A binder for this site on a bacterial HTH AsnC-type domain-containing protein faces a mixed chemical problem. An exposed strand offers backbone groups that need hydrogen-bond partners, while the adjacent helix presents nonpolar side chains to be shielded from water, with positive charges nearby. All structures and outcomes here are model predictions, not experimental results.

Target sequence: MEEILNLLRANARLSADDIAVMTKKTPDEVRSIIKKLEDEGVILKYAAIVNPEKINGEGASVRAEIEIQVTPEREHGFDAIAERIYRFPQVRALYLMSGSYDLKVIIEGESLQDVAFFVARKLSALEGVRSTKTHFILKTYKENDVVYVSGKTDGREGVTA

Starting binder sequence: MFKKMTKENEKLFKEAAKQLGGGLTLDFSPEDVKSKDFDKIVDLEAKINDNLIKFLKSDSPKEDKKYLEKAFKYAKKLEKVKNQ

Here is the predicted structure of the unmutated complex.
Amino acid sequence: MEEILNLLRANARLSADDIAVMTKKTPDEVRSIIKKLEDEGVILKYAAIVNPEKINGEGASVRAEIEIQVTPEREHGFDAIAERIYRFPQVRALYLMSGSYDLKVIIEGESLQDVAFFVARKLSALEGVRSTKTHFILKTYKENDVVYVSGKTDGREGVTA
Amino acid sequence: MFKKMTKENEKLFKEAAKQLGGGLTLDFSPEDVKSKDFDKIVDLEAKINDNLIKFLKSDSPKEDKKYLEKAFKYAKKLEKVKNQ
Repeated sequence: MEEILNLLRANARLSADDIAVMTKKTPDEVRSIIKKLEDEGVILKYAAIVNPEKINGEGASVRAEIEIQVTPEREHGFDAIAERIYRFPQVRALYLMSGSYDLKVIIEGESLQDVAFFVARKLSALEGVRSTKTHFILKTYKENDVVYVSGKTDGREGVTA
Repeated sequence: MFKKMTKENEKLFKEAAKQLGGGLTLDFSPEDVKSKDFDKIVDLEAKINDNLIKFLKSDSPKEDKKYLEKAFKYAKKLEKVKNQ
């Protein structure tokens, strides 16, 4: 387990110098390790986590959770249809599920109408899709280890660039 | 859901939600997608959901009534489309 990786997971704004002090390494060693983690795909992305309810201009986007049942492929499973789904930019998350439905999709759109027509025209019309069921996400309390409903939580709430 | 409702508002809410299958959802099958009325059904269901969600988030009795009356209006239109 990389000590550096855990520090970055907690605070990605730490500099190589900060991490070097905390890990008893040189800054060049830290930069080399981080570069390796990025090149190997262990670190996928650096992004701030933003609370959209605190952004001026209101009109928080509409988020929805879609349960999808699909016709299974015998030896190839769900990978082909999953790829067709996650390529849509409106799809924020996609999961293969172990229960009564096959795929869970998280969609973000500018309006409830946009989400509804995306589901209708882009997801429900896909070959192999047997049904969709859309639930609208009314409020986010906690996501990705971040609490959204209180300004008094620890200092890990973020603001995006 | 945490929202106090008058008896009248609860009735309107339940009537509008009934056309969605009793919840604030969109449920589509391949048979729905093939219907000539599918775009109209999607539009009306979205409007019902949108107004019911705005009702749930509203702090104003005046806005509560506005959103519920709109949702009820769209639910009546949807009922007619489904009964054709």

The binder has 84 residues, so every residue numbered above 100 belongs to the target. Initially, binder L26 and F28 pair their backbones with target T134 and T132, while a binder helix bearing F38 through I53 covers the target helix and reaches F136 and L138. Each variant is compared with the parent sequence, meaning the best design so far.

## Variant 1: F28S and P30Q

F28S with P30Q gives a much poorer predicted binder, with no reliable placement on the target. In the parent sequence, F28 rests against target V119 and A120, and P30 against R130. Small, polar serine probably cannot replace the ring on that nonpolar patch, although P30Q may share responsibility.

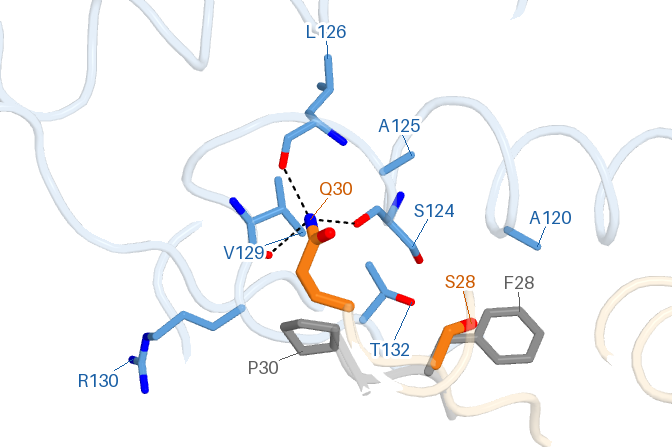
F28S and P30Q near target A120, R130 and T132, with old side chains gray, new ones orange and target residues blue. These views use one predicted model apiece and draw its polar contacts as dashes; the text follows the consensus of the predictions, so the two can differ.

## Variant 2: V33I and A46V

V33I and A46V are predicted to impair binding greatly. I33 keeps target S124 but loses A125, while V46 still meets Q113. Binder D39, V42 and D43 all lose contact with target F117, suggesting that the added bulk shifts the binder helix.

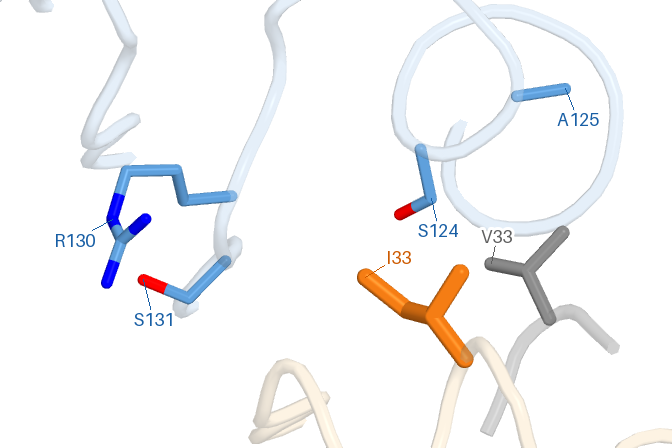
V33I beside target S124 and A125.

## Variant 3: L26P and A46L

The predicted effect of L26P with A46L is strongly negative, and no dependable complex emerges. L26 normally contacts target A116, T134 and F136. Proline lacks a backbone amide hydrogen and fits strands poorly, so it plausibly disrupts pairing with T134. Leucine at 46 may also crowd target Q113.

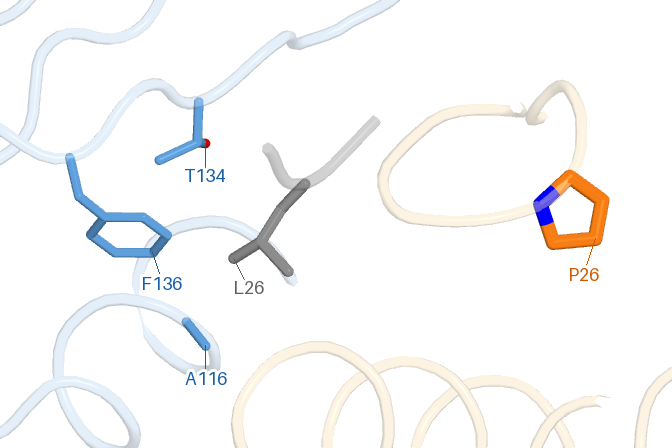
L26P, laid onto the parent's pose, with target A116, T134 and F136.

## Variant 4: L26G and A46S

Combining L26G and A46S makes a far poorer predicted binder, again without a trustworthy pose. Glycine removes the side chain that lies against target A116 and F136, and it probably loosens the strand. The contribution of serine, replacing the alanine beside target Q113, cannot be separated.

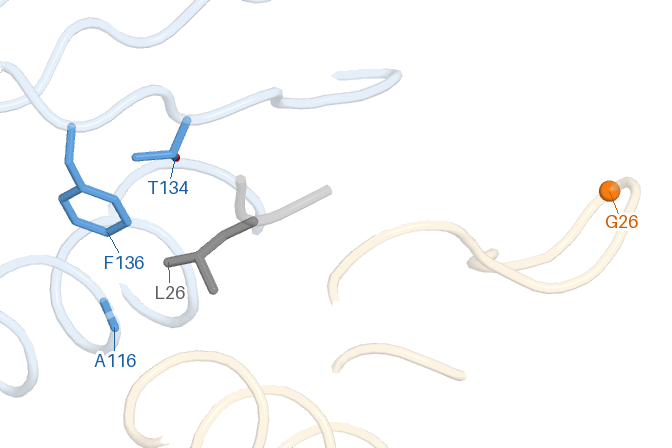
L26G, superimposed on the parent's pose, with target A116, T134 and F136.

## Variant 5: G23E and D27H

G23E and D27H are predicted to improve binding. Where glycine has no stable contact, E23 forms a salt bridge with target K133. H27 only grazes that lysine, which D27 contacts more fully, and binder T25 gains target T134. The new charge pair is the likeliest explanation, though it is not tested alone. This variant becomes the parent sequence.

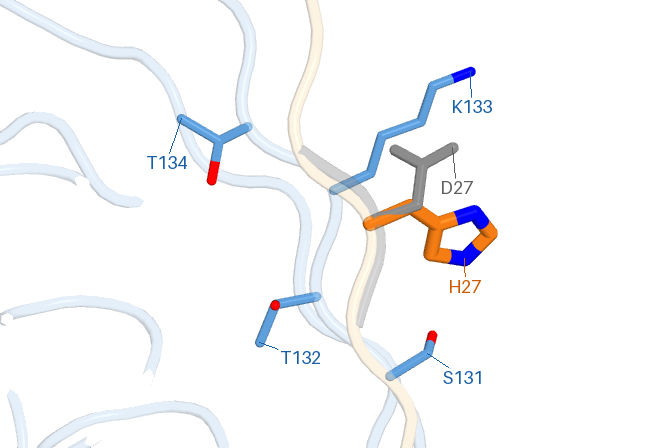
D27H alongside target S131, T132, K133 and T134.

## Variant 6: H27E and F28Y

H27E with F28Y leaves predicted binding essentially unchanged. E27 settles against target K133, and binder M1 gains L138. Y28 keeps the backbone bond to T132 but loses the contacts with V119 and A120. Gains and losses may cancel, and neither substitution is retained from this variant.

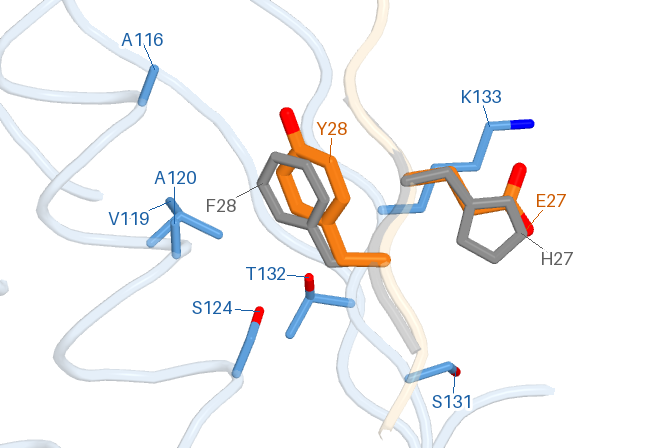
F28Y and H27E with target V119, A120, T132 and K133.

## Variant 7: V42I and K47E

For V42I with K47E, the predicted effect is sharply negative. I42 keeps target A116, F117 and A120, and position 47 only brushes Q113 with either charge. Elsewhere, binder V33 loses A125 and D39 loses F117. Isoleucine may nudge the helix outward, but these modest changes do not fully explain so large a drop.

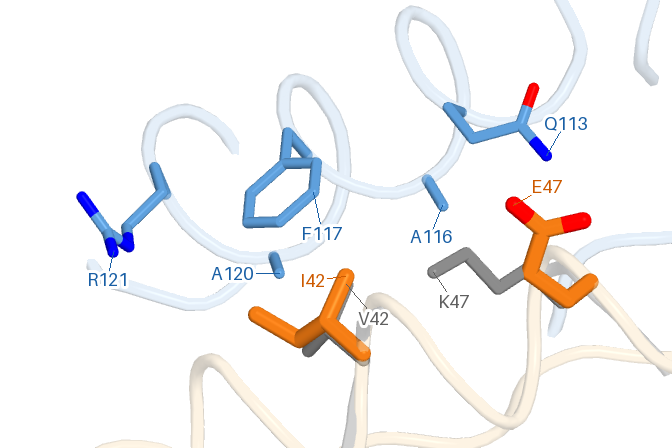
V42I and K47E near target Q113, A116, F117 and A120.

## Variant 8: E23D and D50N

The variant carrying E23D and D50N is a poorer predicted binder. Aspartate keeps the charge but is one methylene shorter, and the salt bridge to target K133 disappears. N50 contacts target L112 just as D50 does, so insufficient reach at position 23 seems the more likely cause.

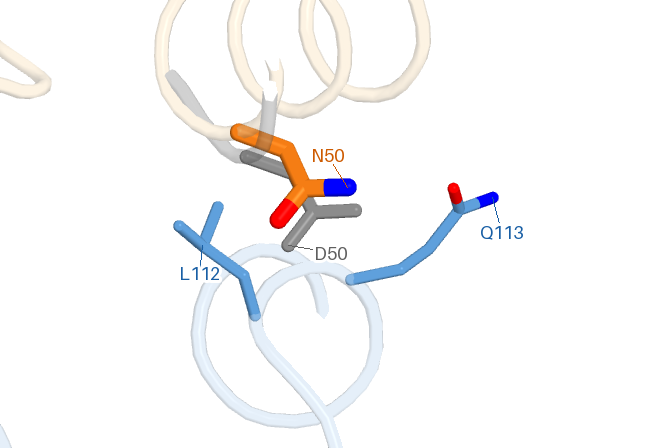
D50N next to target L112 and Q113.

## Variant 9: H27E and P30A

H27E and P30A together have a positive predicted effect. E27 lies against target K133, which histidine only skims, bringing a negative charge near the lysine. A30 replaces proline's packing against target R130 with a backbone hydrogen bond. Alanine has the amide hydrogen that proline lacks, which plausibly extends the strand pairing. Either substitution may contribute, and both enter the parent sequence.

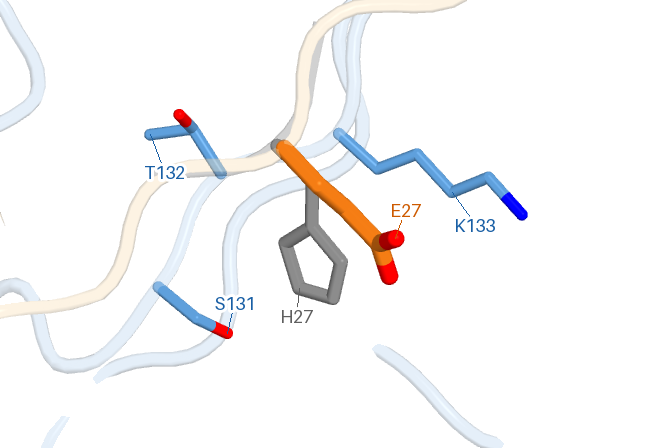
H27E beside target S131, T132 and K133.

## Variant 10: F38Q and V42F

F38Q with V42F is predicted to impair binding severely. Q38 gives up the contact with target A120, while F42 trades F117 for V119. Binder F28 loses V119 and A120 and meets S124 instead, and L26 loses its packing against T134. The new ring appears to compete for the space F28 occupies.

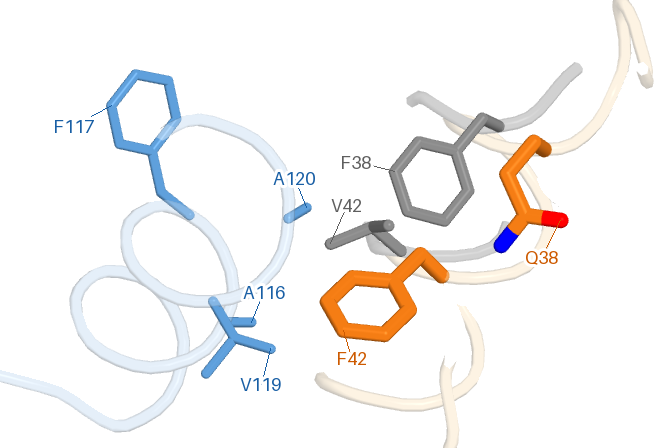
V42F and F38Q with target A116, F117, V119 and A120.

## Variant 11: F28M and V42F

Pairing F28M with V42F yields a much poorer predicted binder. M28 keeps target V119 and the backbone bond to T132, and gains S124, but loses A120. F42 again leaves F117 for V119, and binder V33 parts from S124 and A125. A flexible residue at 28 apparently does not compensate for a ring at 42.

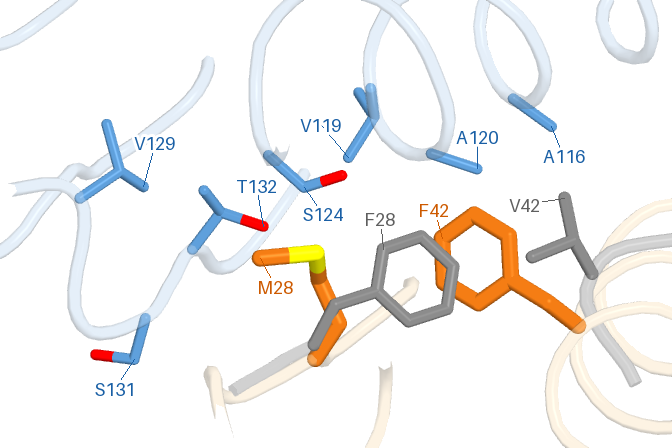
F28M and V42F among target A116, V119, A120, S124 and T132.

## Variant 12: E23W and I53V

E23W and I53V have a large negative predicted effect. Tryptophan forfeits the salt bridge to target K133 and finds no lasting replacement. The shorter V53 still reaches target L138 but no longer F136. Either loss could account for the decline.

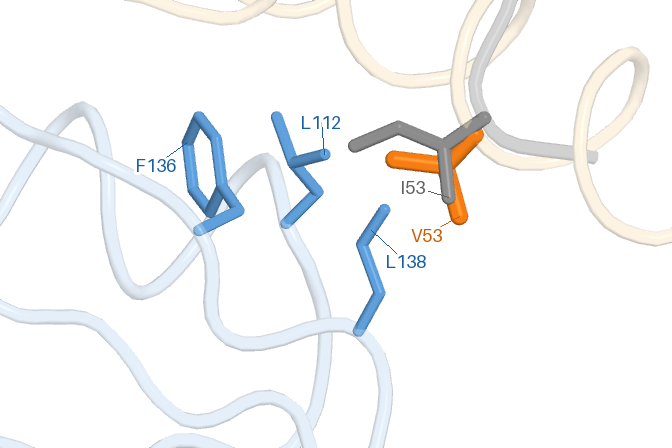
I53V near target L112, F136 and L138.

## Variant 13: D39I and N49Y

With D39I and N49Y, the design is a far poorer predicted binder. I39 cannot form the salt bridge to target R121 and scarcely meets F117. Y49 keeps L112 and F136 and adds a hydrogen bond to the F136 backbone, yet binder L26 loses packing against A116 and T134, and I53 loses F136. The lost charge pair and disturbed neighbours probably outweigh the new bond.

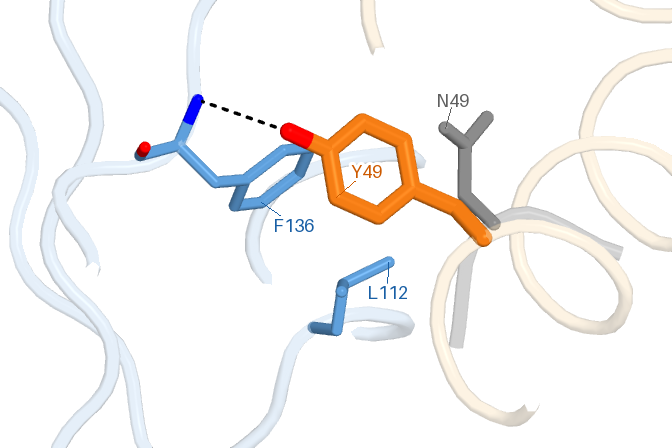
N49Y with target L112 and F136.

## Variant 14: E23F and L26Y

E23F and L26Y are predicted to impair binding heavily, leaving the binder's position uncertain. Phenylalanine cannot reproduce the salt bridge to target K133, and tyrosine may be too large or polar for leucine's place by A116 and F136. Without a reliable pose, both explanations remain tentative.

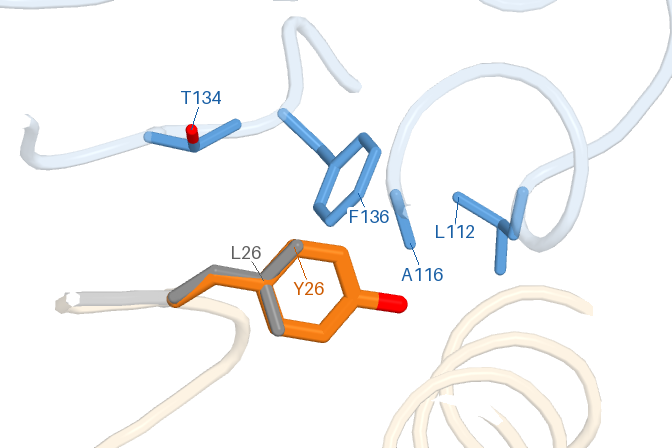
L26Y among target L112, A116, T134 and F136.

## Variant 15: M1I and S29D

The predicted effect of M1I with S29D is roughly neutral. I1 contacts target L138 more closely than methionine does, and binder K57 gains a hydrogen bond to that residue's backbone. D29, like serine, only skims target R130 and S131. These peripheral gains seem to matter little, and the parent sequence stands.

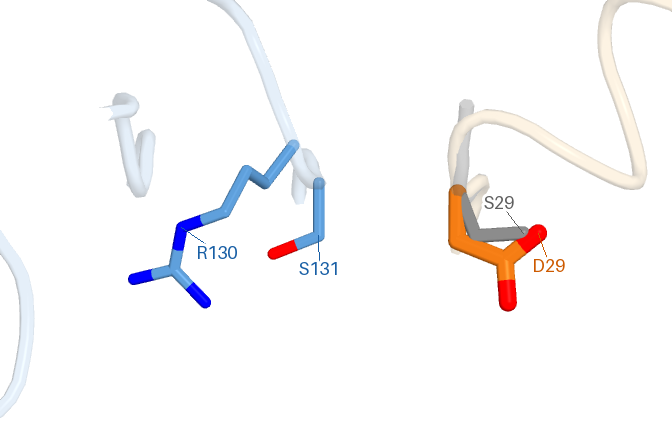
S29D beside target R130 and S131.

## Variant 16: E23W and D39W

E23W together with D39W produces a much poorer predicted binder. The salt bridges to target K133 and R121 both vanish. W23 has no stable partner, while W39 spreads over F117, A120 and R121. That broader packing apparently cannot make up for the missing charge pairs.

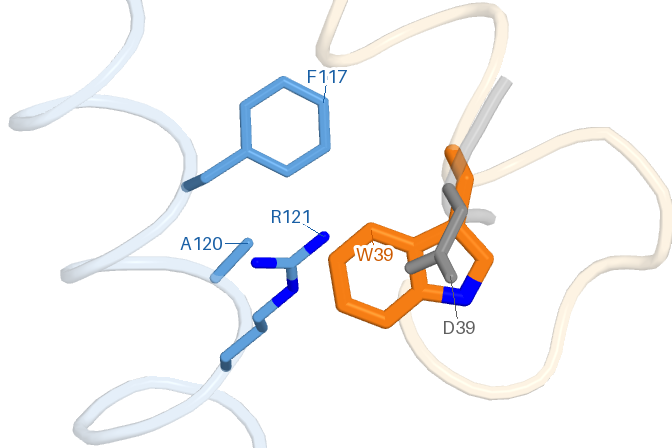
D39W with target F117, A120 and R121.

## Variant 17: E27Q and I53N

For E27Q with I53N, the predicted effect is strongly negative. Q27 still lies against target K133, but without a complementary charge. N53 keeps L138 and loses F136, as valine does at this position. The repeated loss suggests that isoleucine's nonpolar reach matters, although neither variant isolates it.

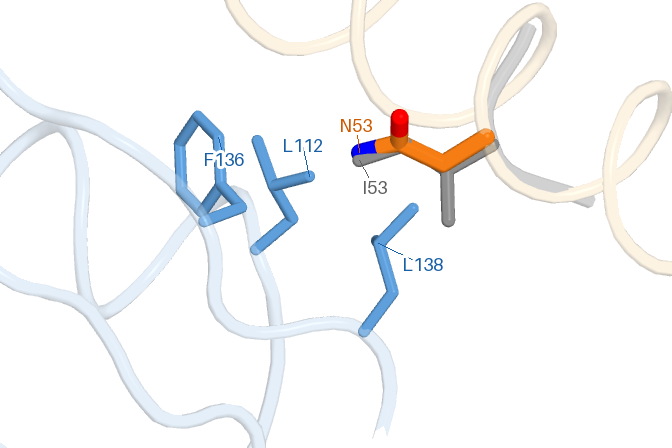
I53N near target L112, F136 and L138.

## Variant 18: V33L and V42L

V33L and V42L are predicted to impair binding. L33 exchanges target A125 for A120, and L42 loses F117, as do binder D39 and D43. L26 also loses its packing against T134. As with earlier enlargements at these positions, extra volume seems to unsettle the surrounding fit.

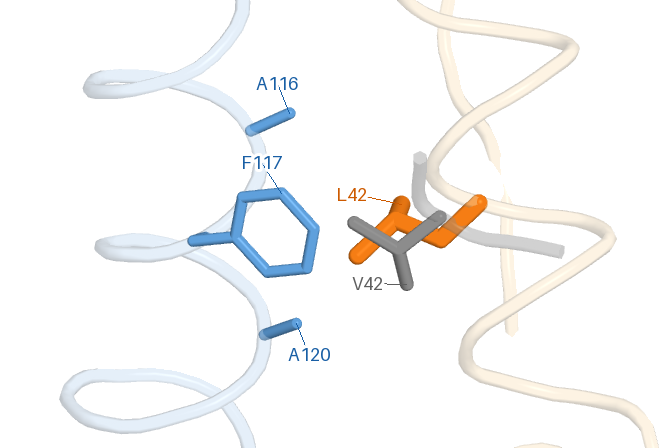
V42L against target A116, F117 and A120.

## The resulting design

The best design overall is variant 9, which differs from the start by G23E, D27E and P30A. It is a far better predicted binder than the starting sequence, and its interface is modelled with confidence.

Final binder sequence: MFKKMTKENEKLFKEAAKQLGGELTLEFSAEDVKSKDFDKIVDLEAKINDNLIKFLKSDSPKEDKKYLEKAFKYAKKLEKVKNQ

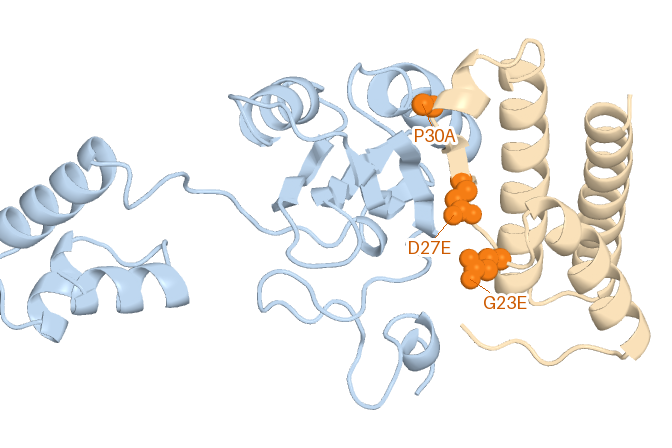
The whole final complex, with the target pale blue, the binder pale orange and side chains that differ from the start as orange spheres.

## What this target wants

The predictions favor a binder that pairs with the target strand through backbone bonds from positions 26, 28 and 30 to T134, T132 and R130. Leucine suits 26, an aromatic ring suits 28, and alanine at 30 leaves an amide available. They also favor acidic residues near the target's positive charges: glutamate at 23 to reach K133, glutamate at 27 beside it, and aspartate at 39 opposite R121.

Against the target helix, the favored binder side chains are mostly compact, namely V33, V42 and A46, with F38 covering target A120. Further along, binder I53 spans target F136 and L138. Because substitutions come in pairs, these individual preferences are inferences. Taken together, the predictions argue against enlarging positions 33, 42 or 46, putting proline, glycine or tyrosine at 26, shortening 53, or trading a salt bridge for hydrophobic bulk.